# Nanobody design against a cyanobacterial nucleotidyltransferase

A lone tryptophan stands among the acidic and aliphatic side chains of a mostly helical site on the target, a nucleotidyltransferase from Cyanobacteriota. All structures and outcomes here are computed predictions, and none has been tested by experiment.

Target sequence, possibly one domain of the protein: MSRDQQSIQDIWNAAQEILSFTAGMDYESLVSDRRTQVAVLYEILIIGEAANRLSPEFRSQRPTVPWKDIIGMRNIVVHQYDQVDTEVVWDVICQDIPELINLIQPLL

Starting nanobody: QLQLVESGGGLVQAGGSMRLSCAASRNTRSWYRGWHRQAPGKQRELVAKISFLRTDYADSVKGRFTISRDNTKNTVYLQMNSLKVEDTAVYYCAADRRHSDKVYWGQGTQVTVSS

Numbering runs sequentially along each chain and follows no antibody scheme. Each trial changes the binder and is compared with the template, the best design up to that point.

## CDR1 and the target's V88 and Q95

Trial 1 combines S30F and Y32H, and the pair is computed to be unfavorable. In the template, S30 rests against target V88, while Y32 lies against target Q95 and hydrogen-bonds to it. The variant cannot be placed reliably on the target, so neither change can be singled out. The starting design remains the template.

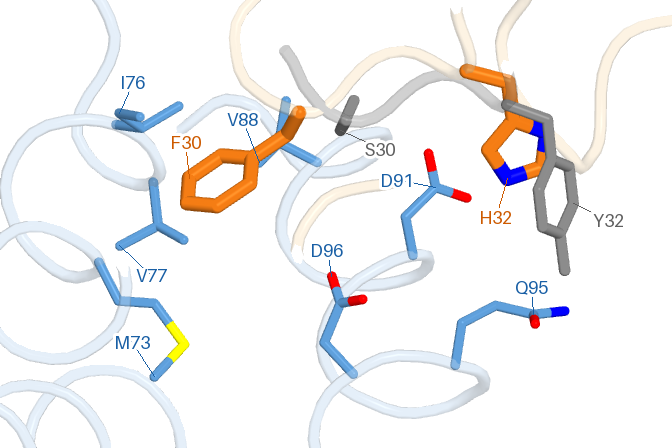
S30F and Y32H, with old side chains in gray, new ones in orange and target residues, including V88, D91 and Q95, in blue. The close-ups each come from a single predicted structure, whose polar contacts are dashed; a bond that most other predictions lack is treated as absent in the text.

## CDR2, CDR3 and the target's acidic residues

Trial 2 makes F52R in CDR2 and D96Y in CDR3, giving what is expected to be a stronger binder. F52 lies against target D69, M73 and I76. Arginine keeps the I76 contact and adds a salt bridge to target D96, plausibly because its aliphatic stem and charged tip suit a spot that is both nonpolar and acidic. Binder R29 loses its contact with target I76, and binder L53 its backbone hydrogen bond to target D96.

The binder's own position 96 makes no steady contact before or after, but it could act indirectly, so the credit cannot be divided. Both changes enter the template.

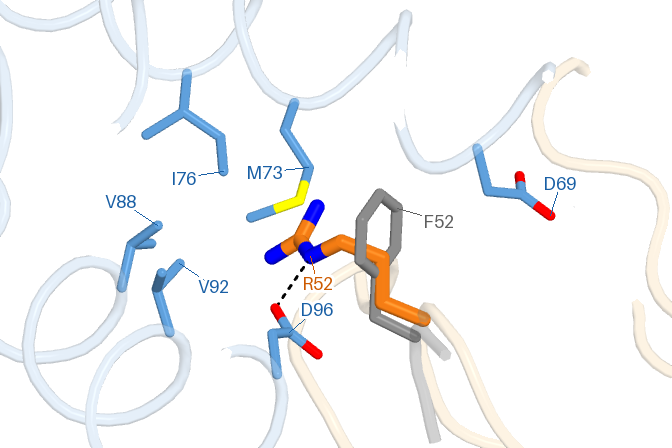
F52R beside target D69, M73, I76 and D96.

Trial 3, R97G in CDR3, is disfavored by the calculation. R97 leans on target E87 and forms a salt bridge with it, whereas glycine makes no lasting contact. Losing the charge pair is a likely cost, and glycine may also loosen the loop. The template keeps R97.

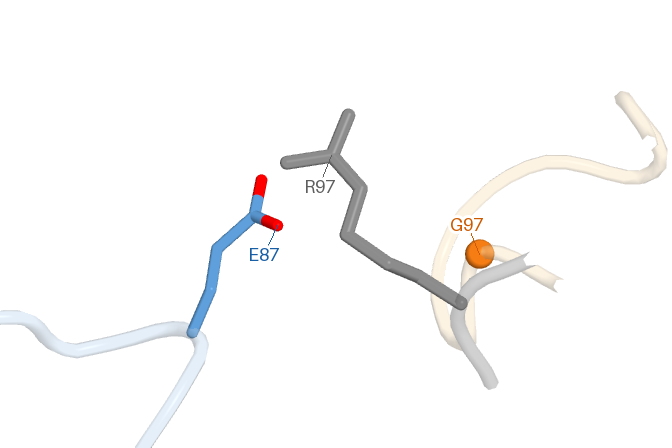
R97G beside target E87.

In trial 4, the CDR2 change R54L is computed to be strongly favorable. R54 forms a salt bridge with target E99. Leucine gives that up, stays against E99 and also reaches target L103. The binder shifts its pose, and its S30 now touches and hydrogen-bonds to target D91, with a backbone hydrogen bond to target Q95. Nonpolar packing and the reseated CDR1 together appear to be worth more than the salt bridge. R54L joins the template.

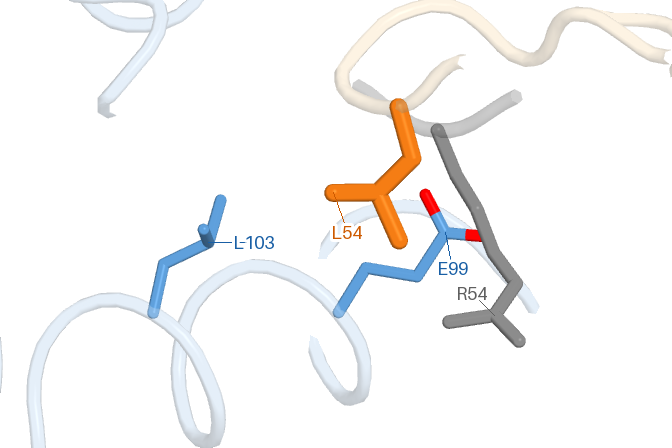
R54L with target E99 and L103.

Trial 5 pairs L54Y with R97H, and the calculation strongly disfavors it. In the template, L54 sits against target E99 and L103, and R97 now forms its salt bridge with target D91. No dependable pose emerges for the variant. Tyrosine may be too bulky, and histidine is shorter than arginine and mostly uncharged, but their effects are not separated. Neither is kept.

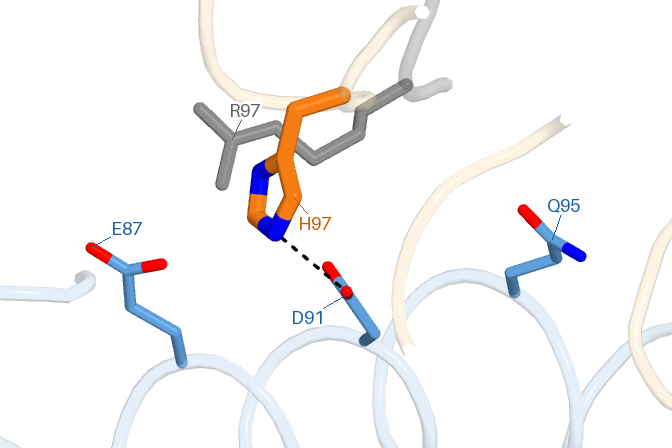
R97H near target E87, D91 and Q95.

## Polar contacts along target D91, Q95 and E99

Trial 6 introduces S51T in CDR2, and the variant is expected to be a much weaker binder. Both side chains hydrogen-bond to target E99, and threonine also packs against it. However, the hydrogen bonds from binder S30 to target D91 and from binder Y32 to target E99 disappear. The added methyl group may disturb the fit of CDR1, so even a conservative change needs judging across the whole interface. S51 stays.

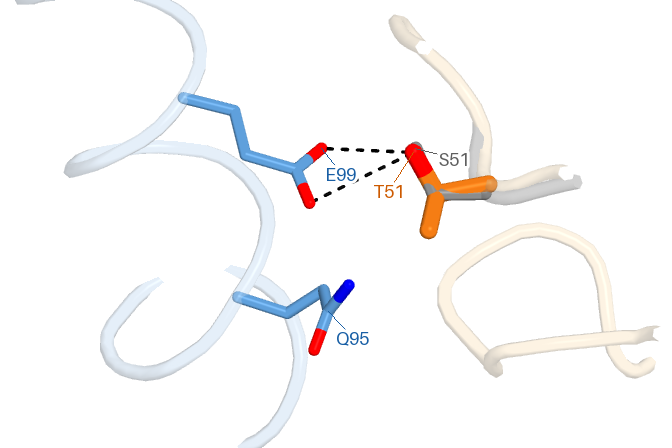
S51T with target Q95 and E99.

Trial 7 combines S51T with H99S in CDR3 and is computed to be strongly unfavorable. Binder H99 nestles against target W90, D91 and C94 and hydrogen-bonds to D91, while serine only grazes W90 and D91. T51 keeps the bond to target E99 and touches Q95, but binder S30 no longer packs against target D91, and binder R98 lets go of target Q95. Removing the histidine ring plausibly hurts, though S51T is already costly alone. The template is unchanged.

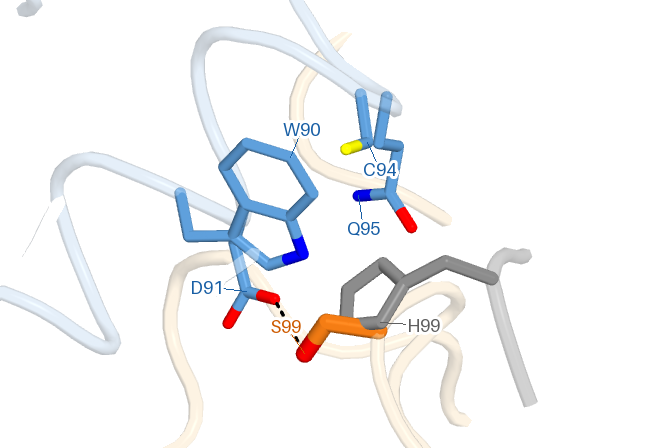
H99S with target W90, D91, C94 and Q95.

The CDR1 change W31K, in trial 8, is strongly disfavored by the calculation. W31 only brushes target D91 and Q95. K31 gains a backbone hydrogen bond to Q95, and binder R98 gains contact with D91, but binder S30 loses its hold on both of these target residues. Tryptophan may therefore matter by shaping the loop that presents S30, and it is retained.

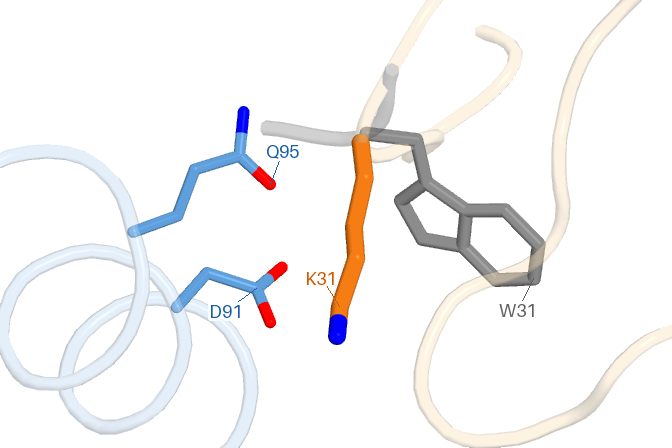
W31K near target D91 and Q95.

Trial 9, Y32N, is computed to be roughly neutral. Y32 lies against target Q95 and hydrogen-bonds to target E99, whereas the shorter asparagine bonds to Q95. Binder S30 and R98 lose their backbone bonds to Q95, while binder R97 gains a hydrogen bond to the backbone of target E87. The gains and losses seem to cancel, suggesting that tyrosine's bond to E99 is replaceable. The template keeps Y32.

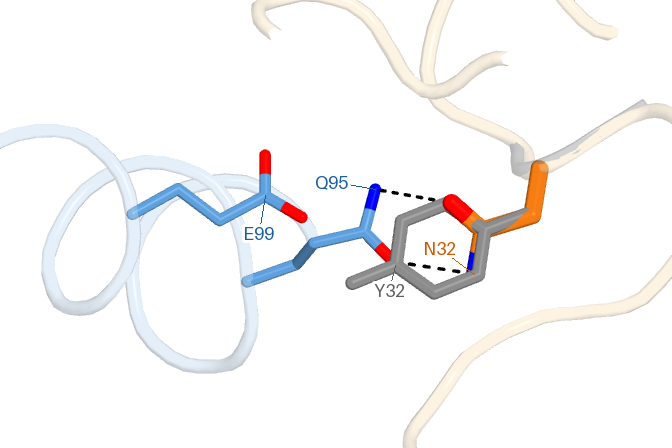
Y32N with target Q95 and E99.

## The pocket around binder L53 and the contacts at target D91

With Y32F and L53V, trial 10 is expected to give a far weaker binder. L53 of CDR2 fills a pocket lined by target P66, D69, I70, D96, E99, L100 and L103. Valine may be too short to fill it, and phenylalanine lacks the hydroxyl that bonds to target E99. The tolerance of Y32N points toward L53V as the cause, but the variant has no reliable pose to support this. Both changes are dropped.

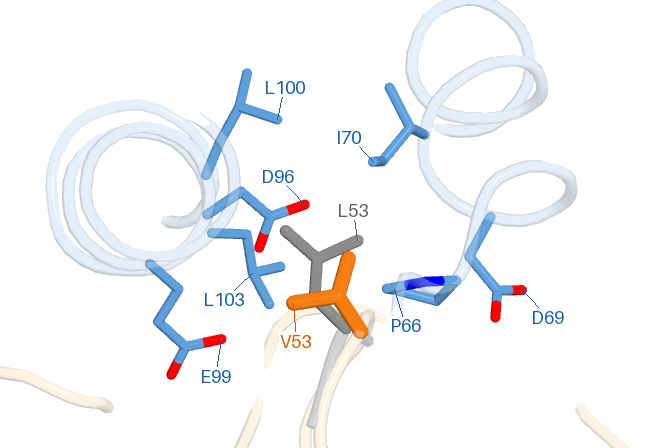
L53V, laid onto the template's pose, among target P66, I70, L100 and L103.

Trial 11 brings together S30R and Y32H, which the calculation strongly disfavors. The small S30 fits against target V88 and D91 and hydrogen-bonds to D91 and Q95, while Y32 spans target Q95 and E99. Arginine might crowd this spot despite the nearby acid. The variant's placement is uncertain and histidine's share is unknown. The template stands.

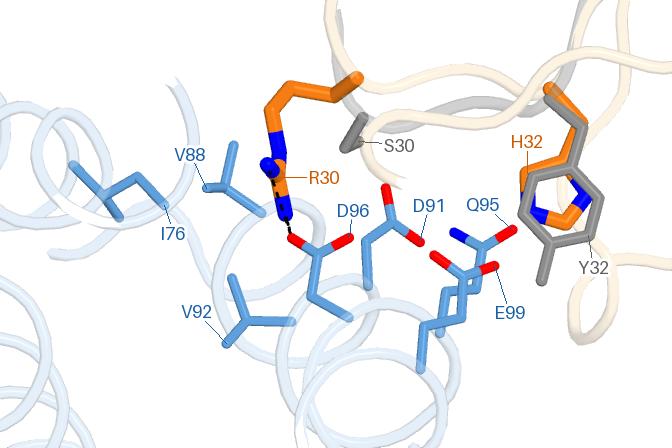
S30R and Y32H near target V88, D91, Q95 and E99.

In trial 12, R97L is computed to be highly unfavorable. Leucine cannot replace arginine's salt bridge with target D91, and the variant finds no well-defined pose. Together with R97G, this suggests that the position needs a positive charge facing the acidic helix. R97 remains.

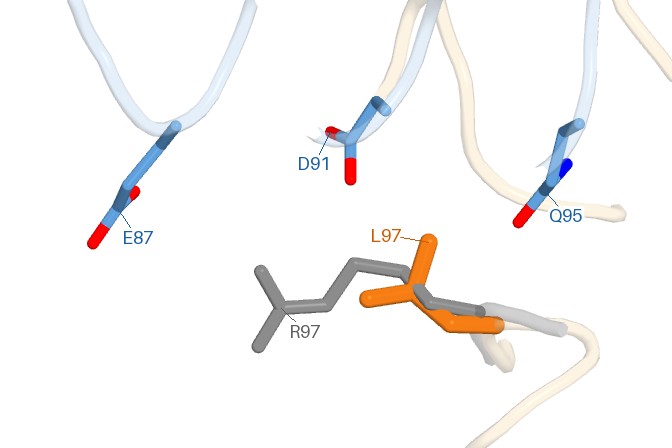
R97L near target E87, D91 and Q95.

Trial 13 makes S30T and L53H, and a much weaker binder is expected. Threonine adds a branch where serine fits against target V88 and D91, and histidine brings a polar ring to the pocket where leucine meets target I70, L100 and L103. Either could be harmful, and without a trustworthy pose the contacts cannot decide between them. Neither is carried forward.

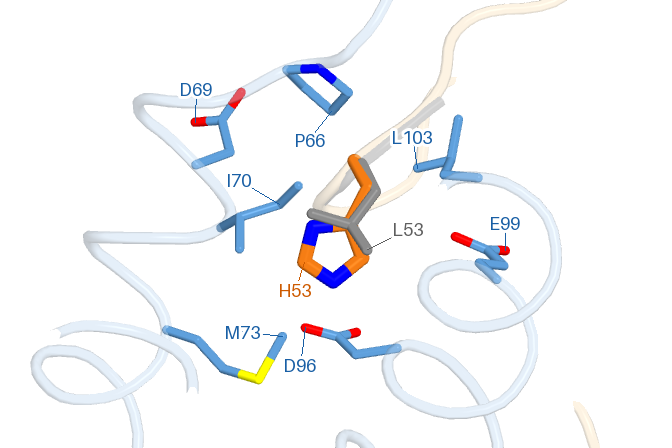
L53H, laid onto the template's pose, with target P66, D69, I70, D96 and L103.

## The CDR2 and CDR3 flanks, from target L103 to W90

Trial 14, L54K, is strongly disfavored by the calculation. Leucine touches target E99 and L103, but lysine touches only E99. The pose moves, binder L53 also loses target L103, and binder Y32 and S51 lose their hydrogen bonds to target E99. As with the original arginine, a positive side chain seems to serve less well here than leucine's nonpolar contact. L54 stays.

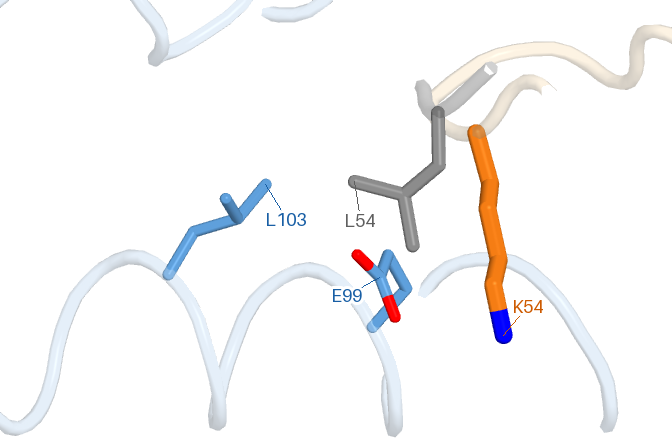
L54K with target E99 and L103.

Trial 15 joins S51K to H99L, a pair computed to be very unfavorable. The template's S51 hydrogen-bonds to target E99, and its H99 bonds to target D91 while resting against W90 and C94. Lysine may be too long for serine's place, and leucine's side chain cannot hydrogen-bond. The variant cannot be positioned with confidence, so both explanations are tentative. Neither change is adopted.

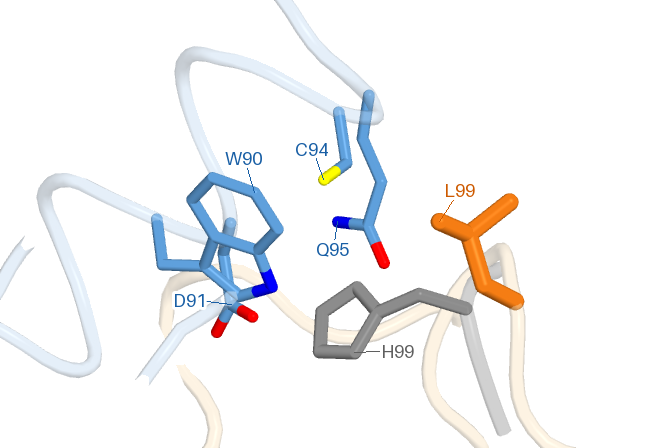
H99L, laid onto the template's pose, beside target W90, D91, C94 and Q95.

R52L and R97K, in trial 16, are expected to make a much weaker binder. L52 still lies against target M73, I76 and D96 and gains a backbone bond to D96, but it lacks arginine's salt bridge to D96 and hydrogen bond to the target D69 backbone. K97 pairs with target E87 in place of D91.

Other contacts rearrange too. Binder S51 switches its hydrogen bond from target E99 to D96, and binder H99 picks up target Y27 and E87. Binder Y32 loses its bond to target E99, and binder L53 its contact with target L103. The arginines may help keep the loops aligned, though their roles are not separated. The template keeps both.

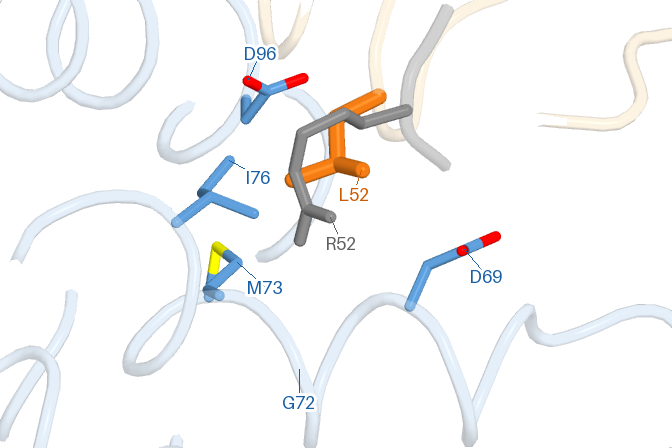
R52L with target D69, M73, I76 and D96.

## The whole interface

The best design overall comes from trial 4 and carries F52R, R54L and D96Y. It is expected to be a much stronger binder than the starting nanobody, and its interface is predicted with confidence.

Final sequence: QLQLVESGGGLVQAGGSMRLSCAASRNTRSWYRGWHRQAPGKQRELVAKISRLLTDYADSVKGRFTISRDNTKNTVYLQMNSLKVEDTAVYYCAAYRRHSDKVYWGQGTQVTVSS

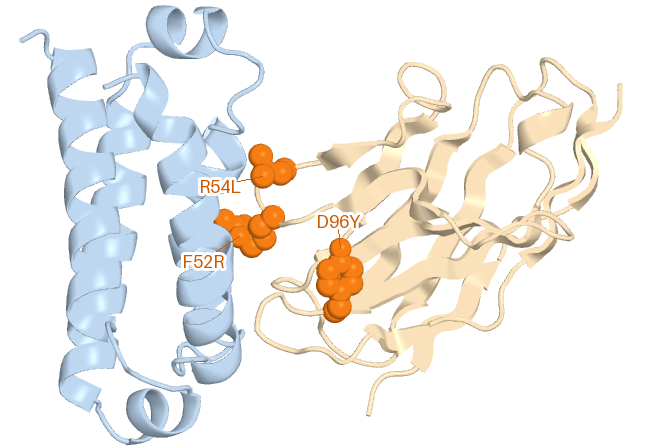
The final complex, with the target in pale blue, the binder in pale orange and the side chains changed by F52R, R54L and D96Y as orange spheres.

The predictions favor a nonpolar anchor in CDR2 with polar partners for the target's acids around it. Binder L53 fills the pocket by target I70 and L100, and L54 extends the packing over target L103. Binder R52 and R97 pair with target D96 and D91 respectively, and binder H99 sets a polar ring against target W90. Small hydroxyl side chains at binder positions 30 and 51 bond to target D91 and E99. Binder R26 and R29 add salt bridges to target E87 and D85, and binder R98 holds target Q95, although these positions are untested.

Single changes give the firmest advice: the calculations favor leucine over a positive residue at binder position 54, arginine over glycine or leucine at 97, serine over threonine at 51, and tryptophan over lysine at 31. Position 32 accepts asparagine. Paired changes argue more tentatively against enlarging binder S30 or replacing R52, L53 or H99.